The binder covered a patch of β-strands and neighbouring loops on the PH domain of human Protein Niban 2, reaching one helix at the edge. This surface mixed aromatic and other nonpolar side chains with asparagines and charged residues.

Target sequence: RIVFSGNLFQHQEDSKKWRNRFSLVPHNYGLVLYENKAAYERQVPPRAVINSAGYKILTSVDQYLELIGNSLPGTTAKSGSAPILKCPTQFPLILWHPYARHYYFCMMTEAEQDKWQAVLQDCIR

The starting design was a 77-residue minibinder that met the patch with its first and third helices.

Starting sequence: SRVVRELLALLTFVIQYLEDVGSPEARAIIREAERIQRRAPRISDREVIREVRRFVEEHAEDIADYMEIFERILNSQ

Folding the sequences together gives this model.
């Protein structure tokens, strides 16, 4: 049922804070975010369900800057509003889409970043 | 050092969480975490790790969602 789970720190645009989320990858797609592990265990509704289709995974400032320099006309991405520039760790992970909402995460370690990237890449079609 | 950078970043995440909790107890814990962050450039890496370990032990209940992460980093020594 669950392919992978763990904690991610998600950037919250309205508060400019990074919040710990208990996150899991369901067997069949995407990424599901809960407030914490207790919320998942108590069956509180998730804070987000992310369909991975059409997303790109970015794991560095350089990848992000390269991508926004090549953005297709009509995208809503703005380089000056990128939370990745304020990431408290060296291990960001961005789910980027030319037309849909972006998601900005970071991890504590490179090993965590690598694992999440691999798992999420497998979910992207 | 890498471990110290990780611990200080994790303290930032904890502070942000506790700001949303907003209680007097949470504010006191925030002040303790901020004190560690301010002292970190002026003390050894070993002392930073000791101060963080003490902080985590003292406040485990209040920061329960972060305990597994702290323990993983602290036990990597």
């Amino acid at each position: 049922r669950i392919v992978f789970s763990g904690n991610l720190f998600q950037h919250q645009e309205d508060s400019k804070k990074w919040r710990n989320r208990f996150s899991l990858v369901p067997h069949n797609y995407g990424l599901v975010l809960y407030e914490n592990k207790a919320a998942y265990e108590r069956q509180v509704p998730p804070r987000a369900v992310i369909n991975s289709a059409g997303y790109k995974i970015l794991t560095s400032v350089d990848q992000y800057l390269e991508l926004i320099g090549n953005s297709l006309p009509g995208t809503t991405a703005k380089s000056g509003s990128a939370p990745i520039l304020k990431c408290p760790t060296q291990f960001p992970l961005i789910l980027w889409h030319p037309y849909a909402r972006h998601y900005y995460f970071c991890m504590m370690t490179e090993a965590e970043q690598d694992k999440w990237q691999a798992v999420l890449q497998d979910c992207i079609r | 050092s890498r471990v110290v950078r990780e611990l200080l970043a994790l303290l930032t995440f904890v502070i942000q969480y506790l700001e949303d909790v907003g209680s007097p107890e949470a504010r006191a814990i925030i002040r303790e975490a901020e004190r560690i962050q301010r002292r970190a450039p002026r003390i050894s890496d070993r002392e930073v790790i000791r101060e963080v370990r003490r902080f985590v032990e003292e406040h485990a209940e209040d920061i329960a969602d972060y305990m597994e992460i702290f323990e993983r980093i602290l036990n990597s020594q």

All structures, and every judgment of whether a mutation helped, hurt or preserved binding, were computed rather than measured. Each design was built from and compared with the parent sequence, meaning the best one so far, and its mutations were carried forward only if it improved on that parent.

## Design 1: F13P

Relative to the parent sequence, F13P greatly weakened the predicted association with the target. In helix 1, binder F13 had rested against target F9, W18, P88, T89, C106 and M108. The mutant could not be placed reliably. Proline removed the aromatic ring and a backbone hydrogen-bond donor, so it probably disturbed both the interface and the helix.

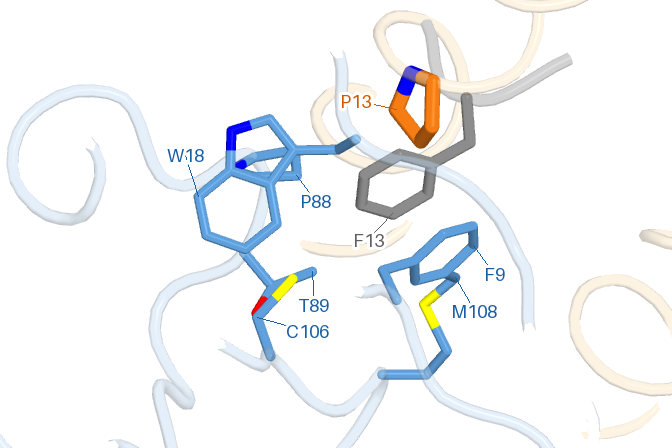
F13P, with the old side chain in gray, the new one in orange, and target F9, W18, P88, T89, C106 and M108 in blue. Only one of the repeated predictions is pictured each time, with dashes for its possible hydrogen bonds; the text goes by what most predictions agree on, which may be fewer bonds.

## Design 2: D65S

Carrying D65S, the binder was impaired in predicted binding. Its D65, in helix 3, had touched and hydrogen-bonded to target N36, while its backbone bonded to target N20. No dependable model of the mutant complex emerged. Serine can also form hydrogen bonds, but may have lacked the reach or charge to replace aspartate.

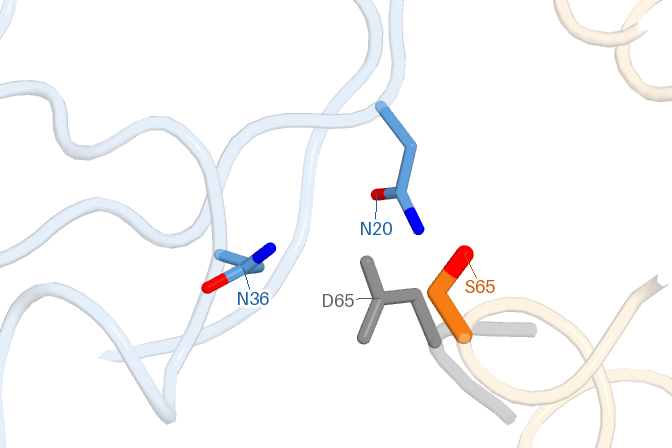
D65S beside target N20 and N36.

## Design 3: Q16V

The Q16V mutant was classified as strongly affinity-reducing in the prediction. Binder Q16, in helix 1, had lain against target K17 and hydrogen-bonded to the backbone of target W18. The new contacts were uncertain, but valine, short and branched near the backbone, plausibly could not reach that strand.

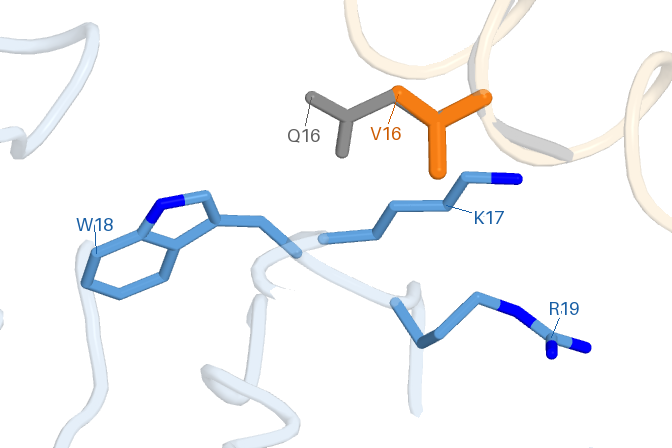
Q16V laid onto the parent's pose, near target K17, W18 and R19.

## Design 4: F13T/Y66S

Together, F13T/Y66S sharply weakened the modelled association. Binder F13 had covered the nonpolar patch around target F9 and W18, and binder Y66, in helix 3, had met target F9 and N20. With small hydroxyl-bearing side chains in both places, no clear binding arrangement remained. Lost aromatic packing was a likely cause, though the cost could not be divided between the mutations.

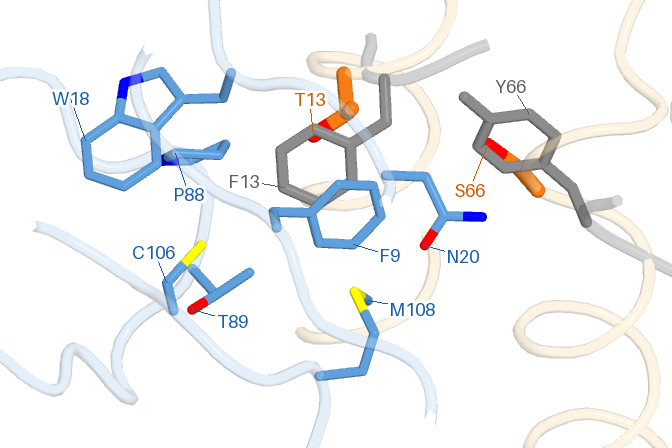
F13T/Y66S among target residues including F9, W18, N20 and P88.

## Design 5: E6D/F13I

With E6D/F13I, the binder was essentially unchanged in predicted binding, and neither mutation was kept. In helix 1, binder E6 had only grazed target M108 and T109, whereas D6 settled against M108. Binder I13 retained target F9 and P88 but gave up W18, T89, C106 and M108.

Elsewhere, binder R5 gained packing and a hydrogen bond with target Q90, binder I73 reached target M108, and binder Y66 lost target F9. The gains may have offset the smaller footprint of isoleucine, so the even result did not establish that F13I alone was harmless.

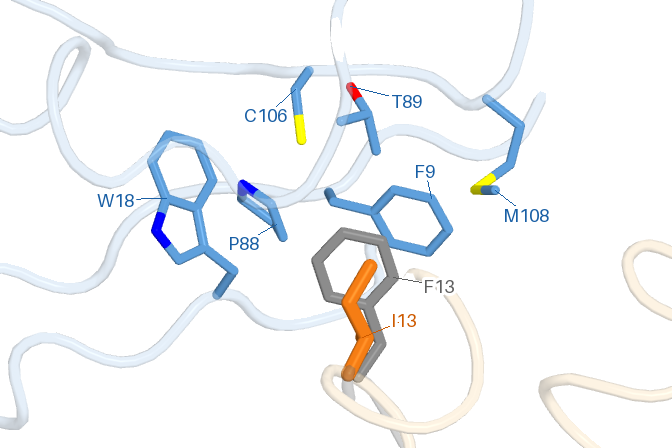
F13I facing target residues including F9, W18, P88 and M108.

## Design 6: E19M/D65N

The computation classed E19M/D65N as affinity-reducing. Binder E19, in helix 1, had formed a salt bridge with target K17, and binder D65 had hydrogen-bonded to target N20 and N36. Each mutation removed a negative charge, and methionine could not form the salt bridge. Without a trustworthy mutant structure, either change could have been responsible.

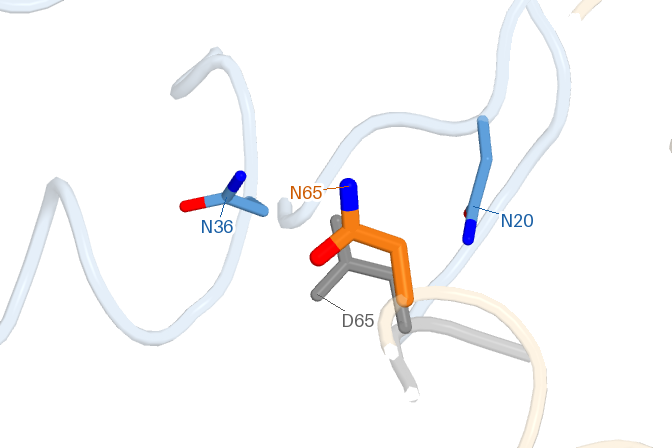
D65N next to target N20 and N36.

## Design 7: E6H/F13W

Compared with the parent sequence, E6H/F13W greatly weakened the computed association. Binder E6 had made only glancing contact with target M108 and T109, while binder F13 had nestled among target F9, W18 and their neighbours. The mutant found no convincing placement. Tryptophan may have been too bulky there, but this pair could not separate its effect from that of histidine.

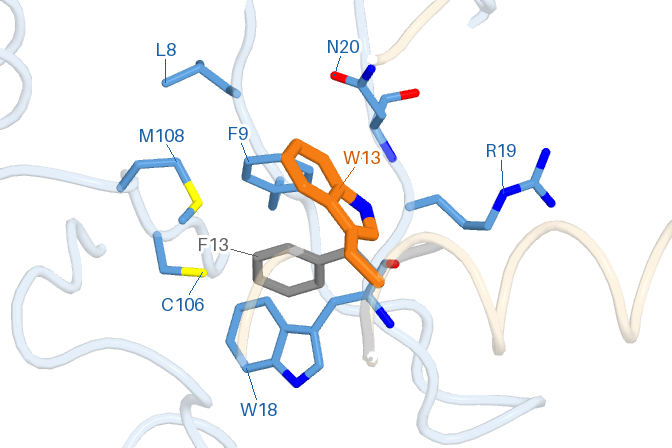
F13W laid onto the parent's pose, with target residues including F9, W18, C106 and M108.

## Design 8: L10V

Bearing L10V, the binder was predicted to bind less well. Its L10, in helix 1, had leaned on target M108, and the mutant's contacts could not be assigned. Valine preserved the nonpolar character, but its shorter reach and lower preference for helices may have made it a poor substitute.

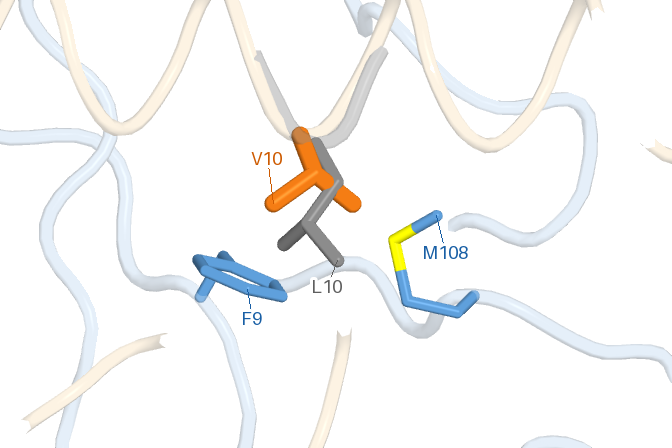
L10V near target F9 and M108.

## Design 9: F13W

On its own, F13W fell in the strongly affinity-reducing class by prediction. No reliable arrangement replaced the fit of binder F13 against target F9, W18, P88, T89, C106 and M108. Tryptophan was thus sufficient for a large loss without E6H, which suggested that the site selected for size and shape beyond aromatic character.

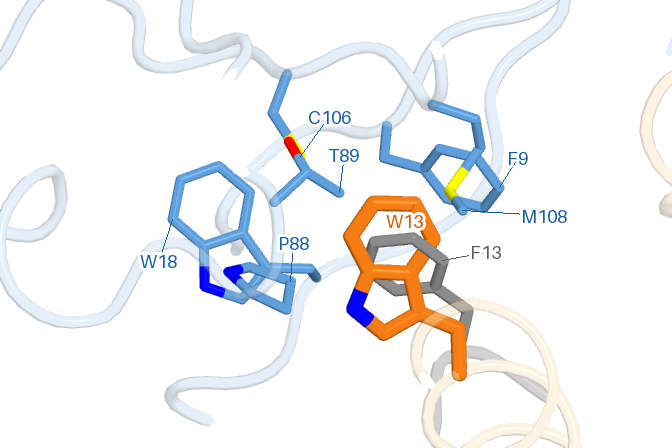
F13W amid target residues including F9, W18, P88 and C106.

## Design 10: L10V/R72H

L10V/R72H markedly weakened the predicted association. In the parent sequence, L10 had touched target M108, and binder R72, in helix 3, had formed a salt bridge with target E112. Histidine, shorter and mostly uncharged, was unlikely to sustain that bridge. The larger loss than with L10V alone hinted at an added cost, although the mutant's geometry was unresolved.

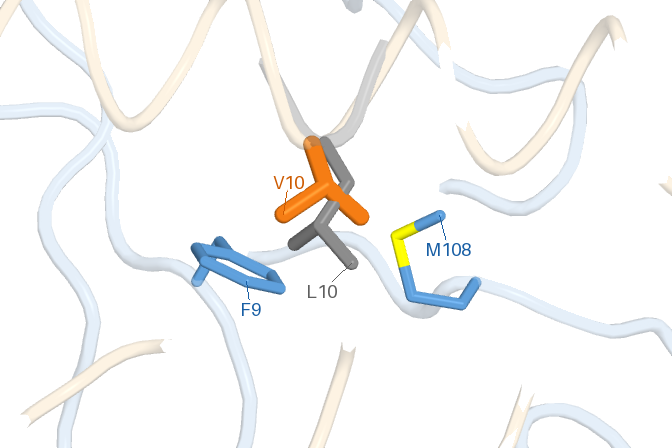
L10V, from L10V/R72H, with target F9 and M108.

## Design 11: Q16W

The Q16W mutant was classified as strongly affinity-enhancing in the prediction and became the parent sequence. Binder W16 gave up glutamine's hydrogen bond to the backbone of target W18, but kept contact with target K17 and added packing against W18 and P88. Binder Y17 also came to rest against target R19.

The broad indole ring probably buried enough surface to outweigh the lost bond. Valine could not have made that side-chain bond either, so the contrast with Q16V pointed to reach and contact area.

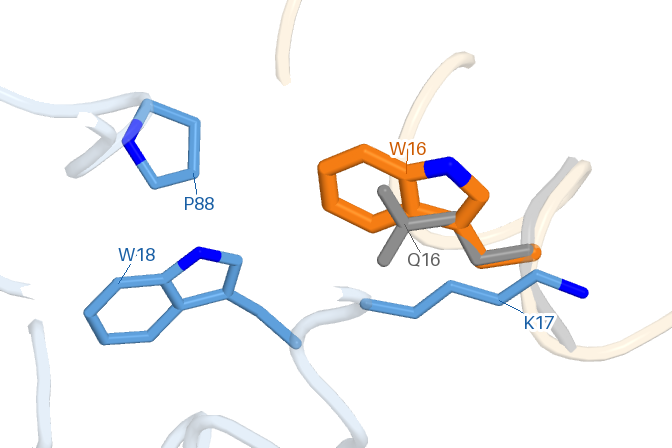
Q16W alongside target K17, W18 and P88.

## Design 12: F13L/A33I

Carrying F13L/A33I, the binder was severely impaired in modelled binding relative to its new parent sequence. Binder F13 had occupied the patch around target F9 and W18, whereas binder A33, in helix 2, had no consistent contact with the target. The mutant complex was poorly defined. Losing the flat ring was the more direct explanation, but an effect of A33I on the binder's fold remained possible.

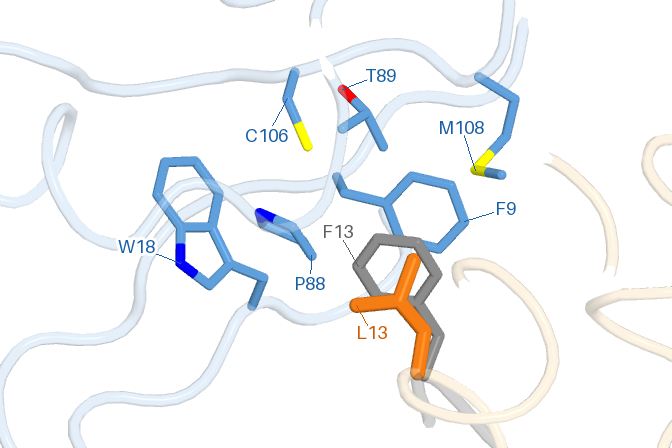
F13L opposite target residues including F9, W18, P88 and M108.

## Design 13: E6T

E6T greatly weakened the predicted association. In this parent sequence, binder E6 lay against target M108, and T6 did too, while the contact between binder Y17 and target R19 disappeared. These modest changes did not explain so large a loss. Threonine's branching near the backbone may have unsettled helix 1.

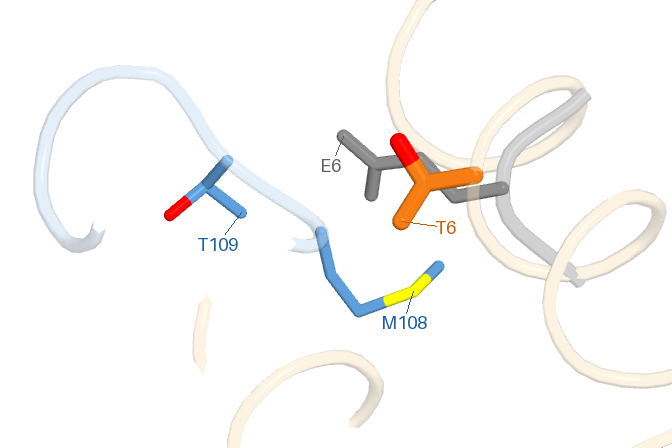
E6T beside target M108 and T109.

## Design 14: R2T/A9V

The computation classed R2T/A9V as strongly affinity-enhancing, and both mutations joined Q16W in the parent sequence. Binder position 2, in a loop, had no lasting target contact before or after. In helix 1, binder A9 had only brushed target P88, whereas V9 fitted against both P88 and M108. Binder L10 meanwhile lost its contact with target M108.

Valine's extra methyl groups plausibly filled a nonpolar gap between the target's loops. Because A9V was never tested alone, however, a contribution from R2T could not be excluded.

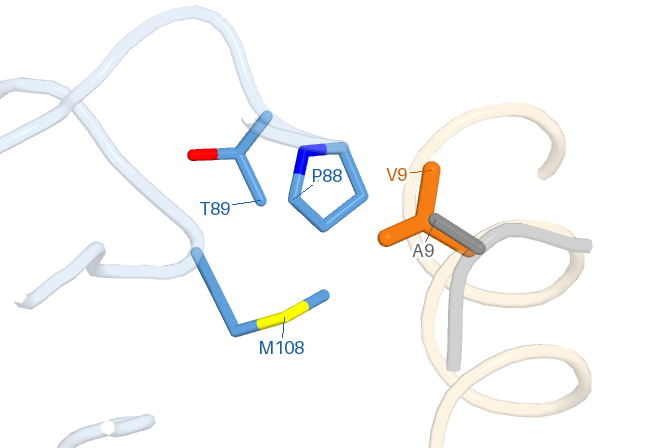
A9V with target P88, T89 and M108.

## Design 15: E6I/R72E

With E6I/R72E, the binder was impaired in predicted binding. Binder I6 touched target M108 as E6 had, but the charge reversal at binder position 72 replaced a salt bridge to target E112 with two negative charges close together. Binder L10 regained target M108, while binder F13 lost target T89 and C106, and binder W16 lost target P88. Repulsion and looser packing probably both mattered, though neither mutation was isolated.

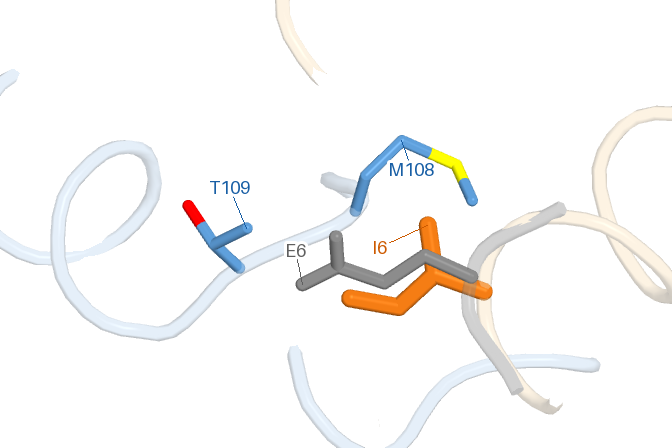
E6I near target M108 and T109.

## Design 16: F13I/D20E

Against the parent sequence, F13I/D20E weakened the computed association. Binder I13 kept target F9, P88 and T89 but lost W18, C106 and M108. Further along helix 1, binder D20 had formed salt bridges with target K17 and R19, whereas the longer E20 merely lay against target K16 and K17.

Binder W16 shifted from target K17 and W18 to K86, and binder E19 lost its bridge to target K17. New contacts from binder E6 to target T109 and binder L10 to target M108 apparently did not compensate. In this pair, preserving the charge was not enough to preserve the salt bridges.

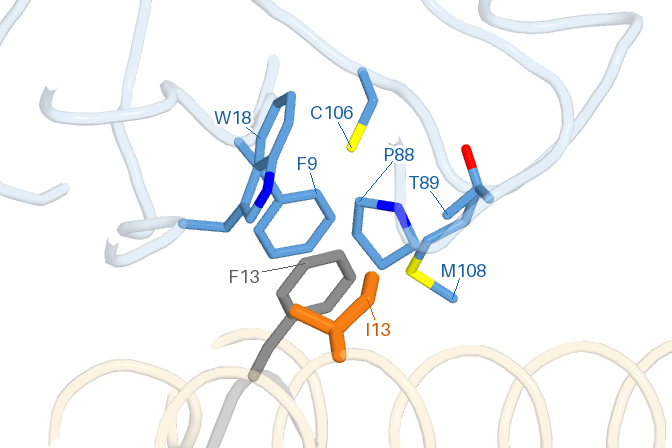
F13I, from F13I/D20E, with target residues including F9, W18, P88 and T89.

## Design 17: E6K/F13L

The E6K/F13L mutant was predicted to be strongly affinity-reducing. It reversed the charge of binder E6, which had rested on target M108, and removed the ring of binder F13 from target F9, W18 and their neighbours. No credible complex was obtained. A second large loss involving F13L cast suspicion on leucine, although another mutation accompanied it each time.

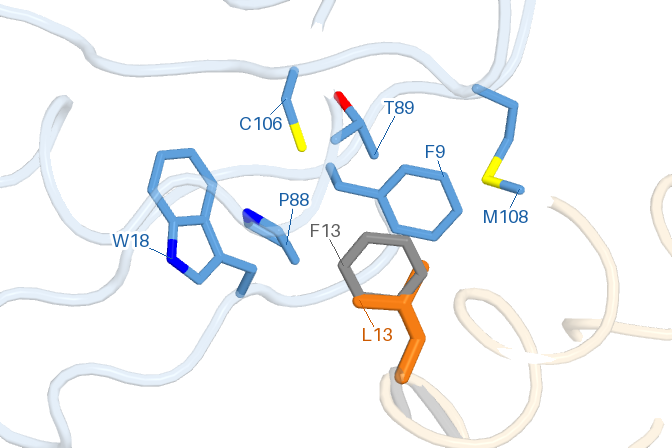
F13L laid onto the parent's pose, with target residues including F9, W18 and M108.

## Design 18: W16M/Y66S

Carrying W16M/Y66S, the binder was greatly impaired in expected binding. Its W16 had spanned target K17, W18 and P88, and its Y66 had touched target N20. The mutant's position on the target was uncertain. Flexible methionine and small serine probably covered less surface than the rings they replaced, but their separate effects were unknown.

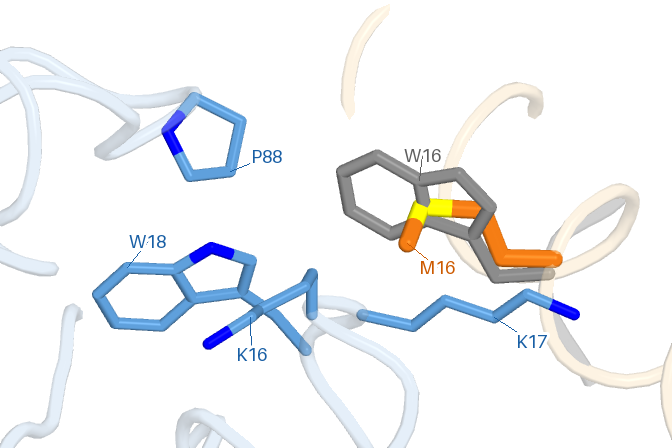
W16M laid onto the parent's pose, near target K16, K17, W18 and P88.

## What the predictions favored

The best design was R2T/A9V/Q16W, from design 14. It had a confidently modelled interface and was predicted to bind far better than the starting design.

Final sequence: STVVRELLVLLTFVIWYLEDVGSPEARAIIREAERIQRRAPRISDREVIREVRRFVEEHAEDIADYMEIFERILNSQ

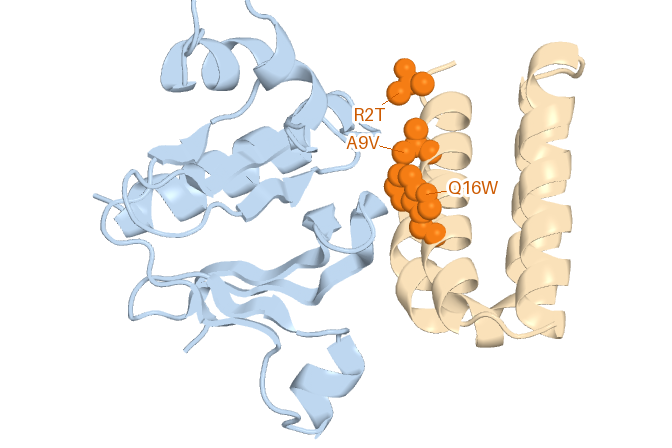
The final complex, with the target in pale blue, the binder in pale orange and the side chains changed by R2T/A9V/Q16W as orange spheres.

The predictions favored a closely fitted nonpolar face on binder helix 1. Phenylalanine at position 13 covered target F9, W18, P88, T89, C106 and M108, and tryptophan at 16 extended across target K17, W18 and P88. Valine at 9, introduced with R2T, met target P88 and M108. Size had to suit the site, since tryptophan helped greatly at 16 and hurt greatly at 13.

Around that face, the predictions favored complementary polar groups: acidic binder E19 and D20 facing the basic patch of target K17 and R19, binder D65 hydrogen-bonding to target N20 and N36, and positive binder R72 opposite target E112. Binder Y66 and I69 added packing from helix 3 against target N20, N7 and F9. The evidence for E19, D20, Y66 and R72 came from contacts and paired mutations, and I69 was never varied.

On the binder, the predictions argued against proline or tryptophan at 13, valine at 10 or 16, threonine at 6 and serine at 65. With less certainty, they also disfavored other replacements of the F13 ring, a small residue at 66 and a negative charge facing target E112.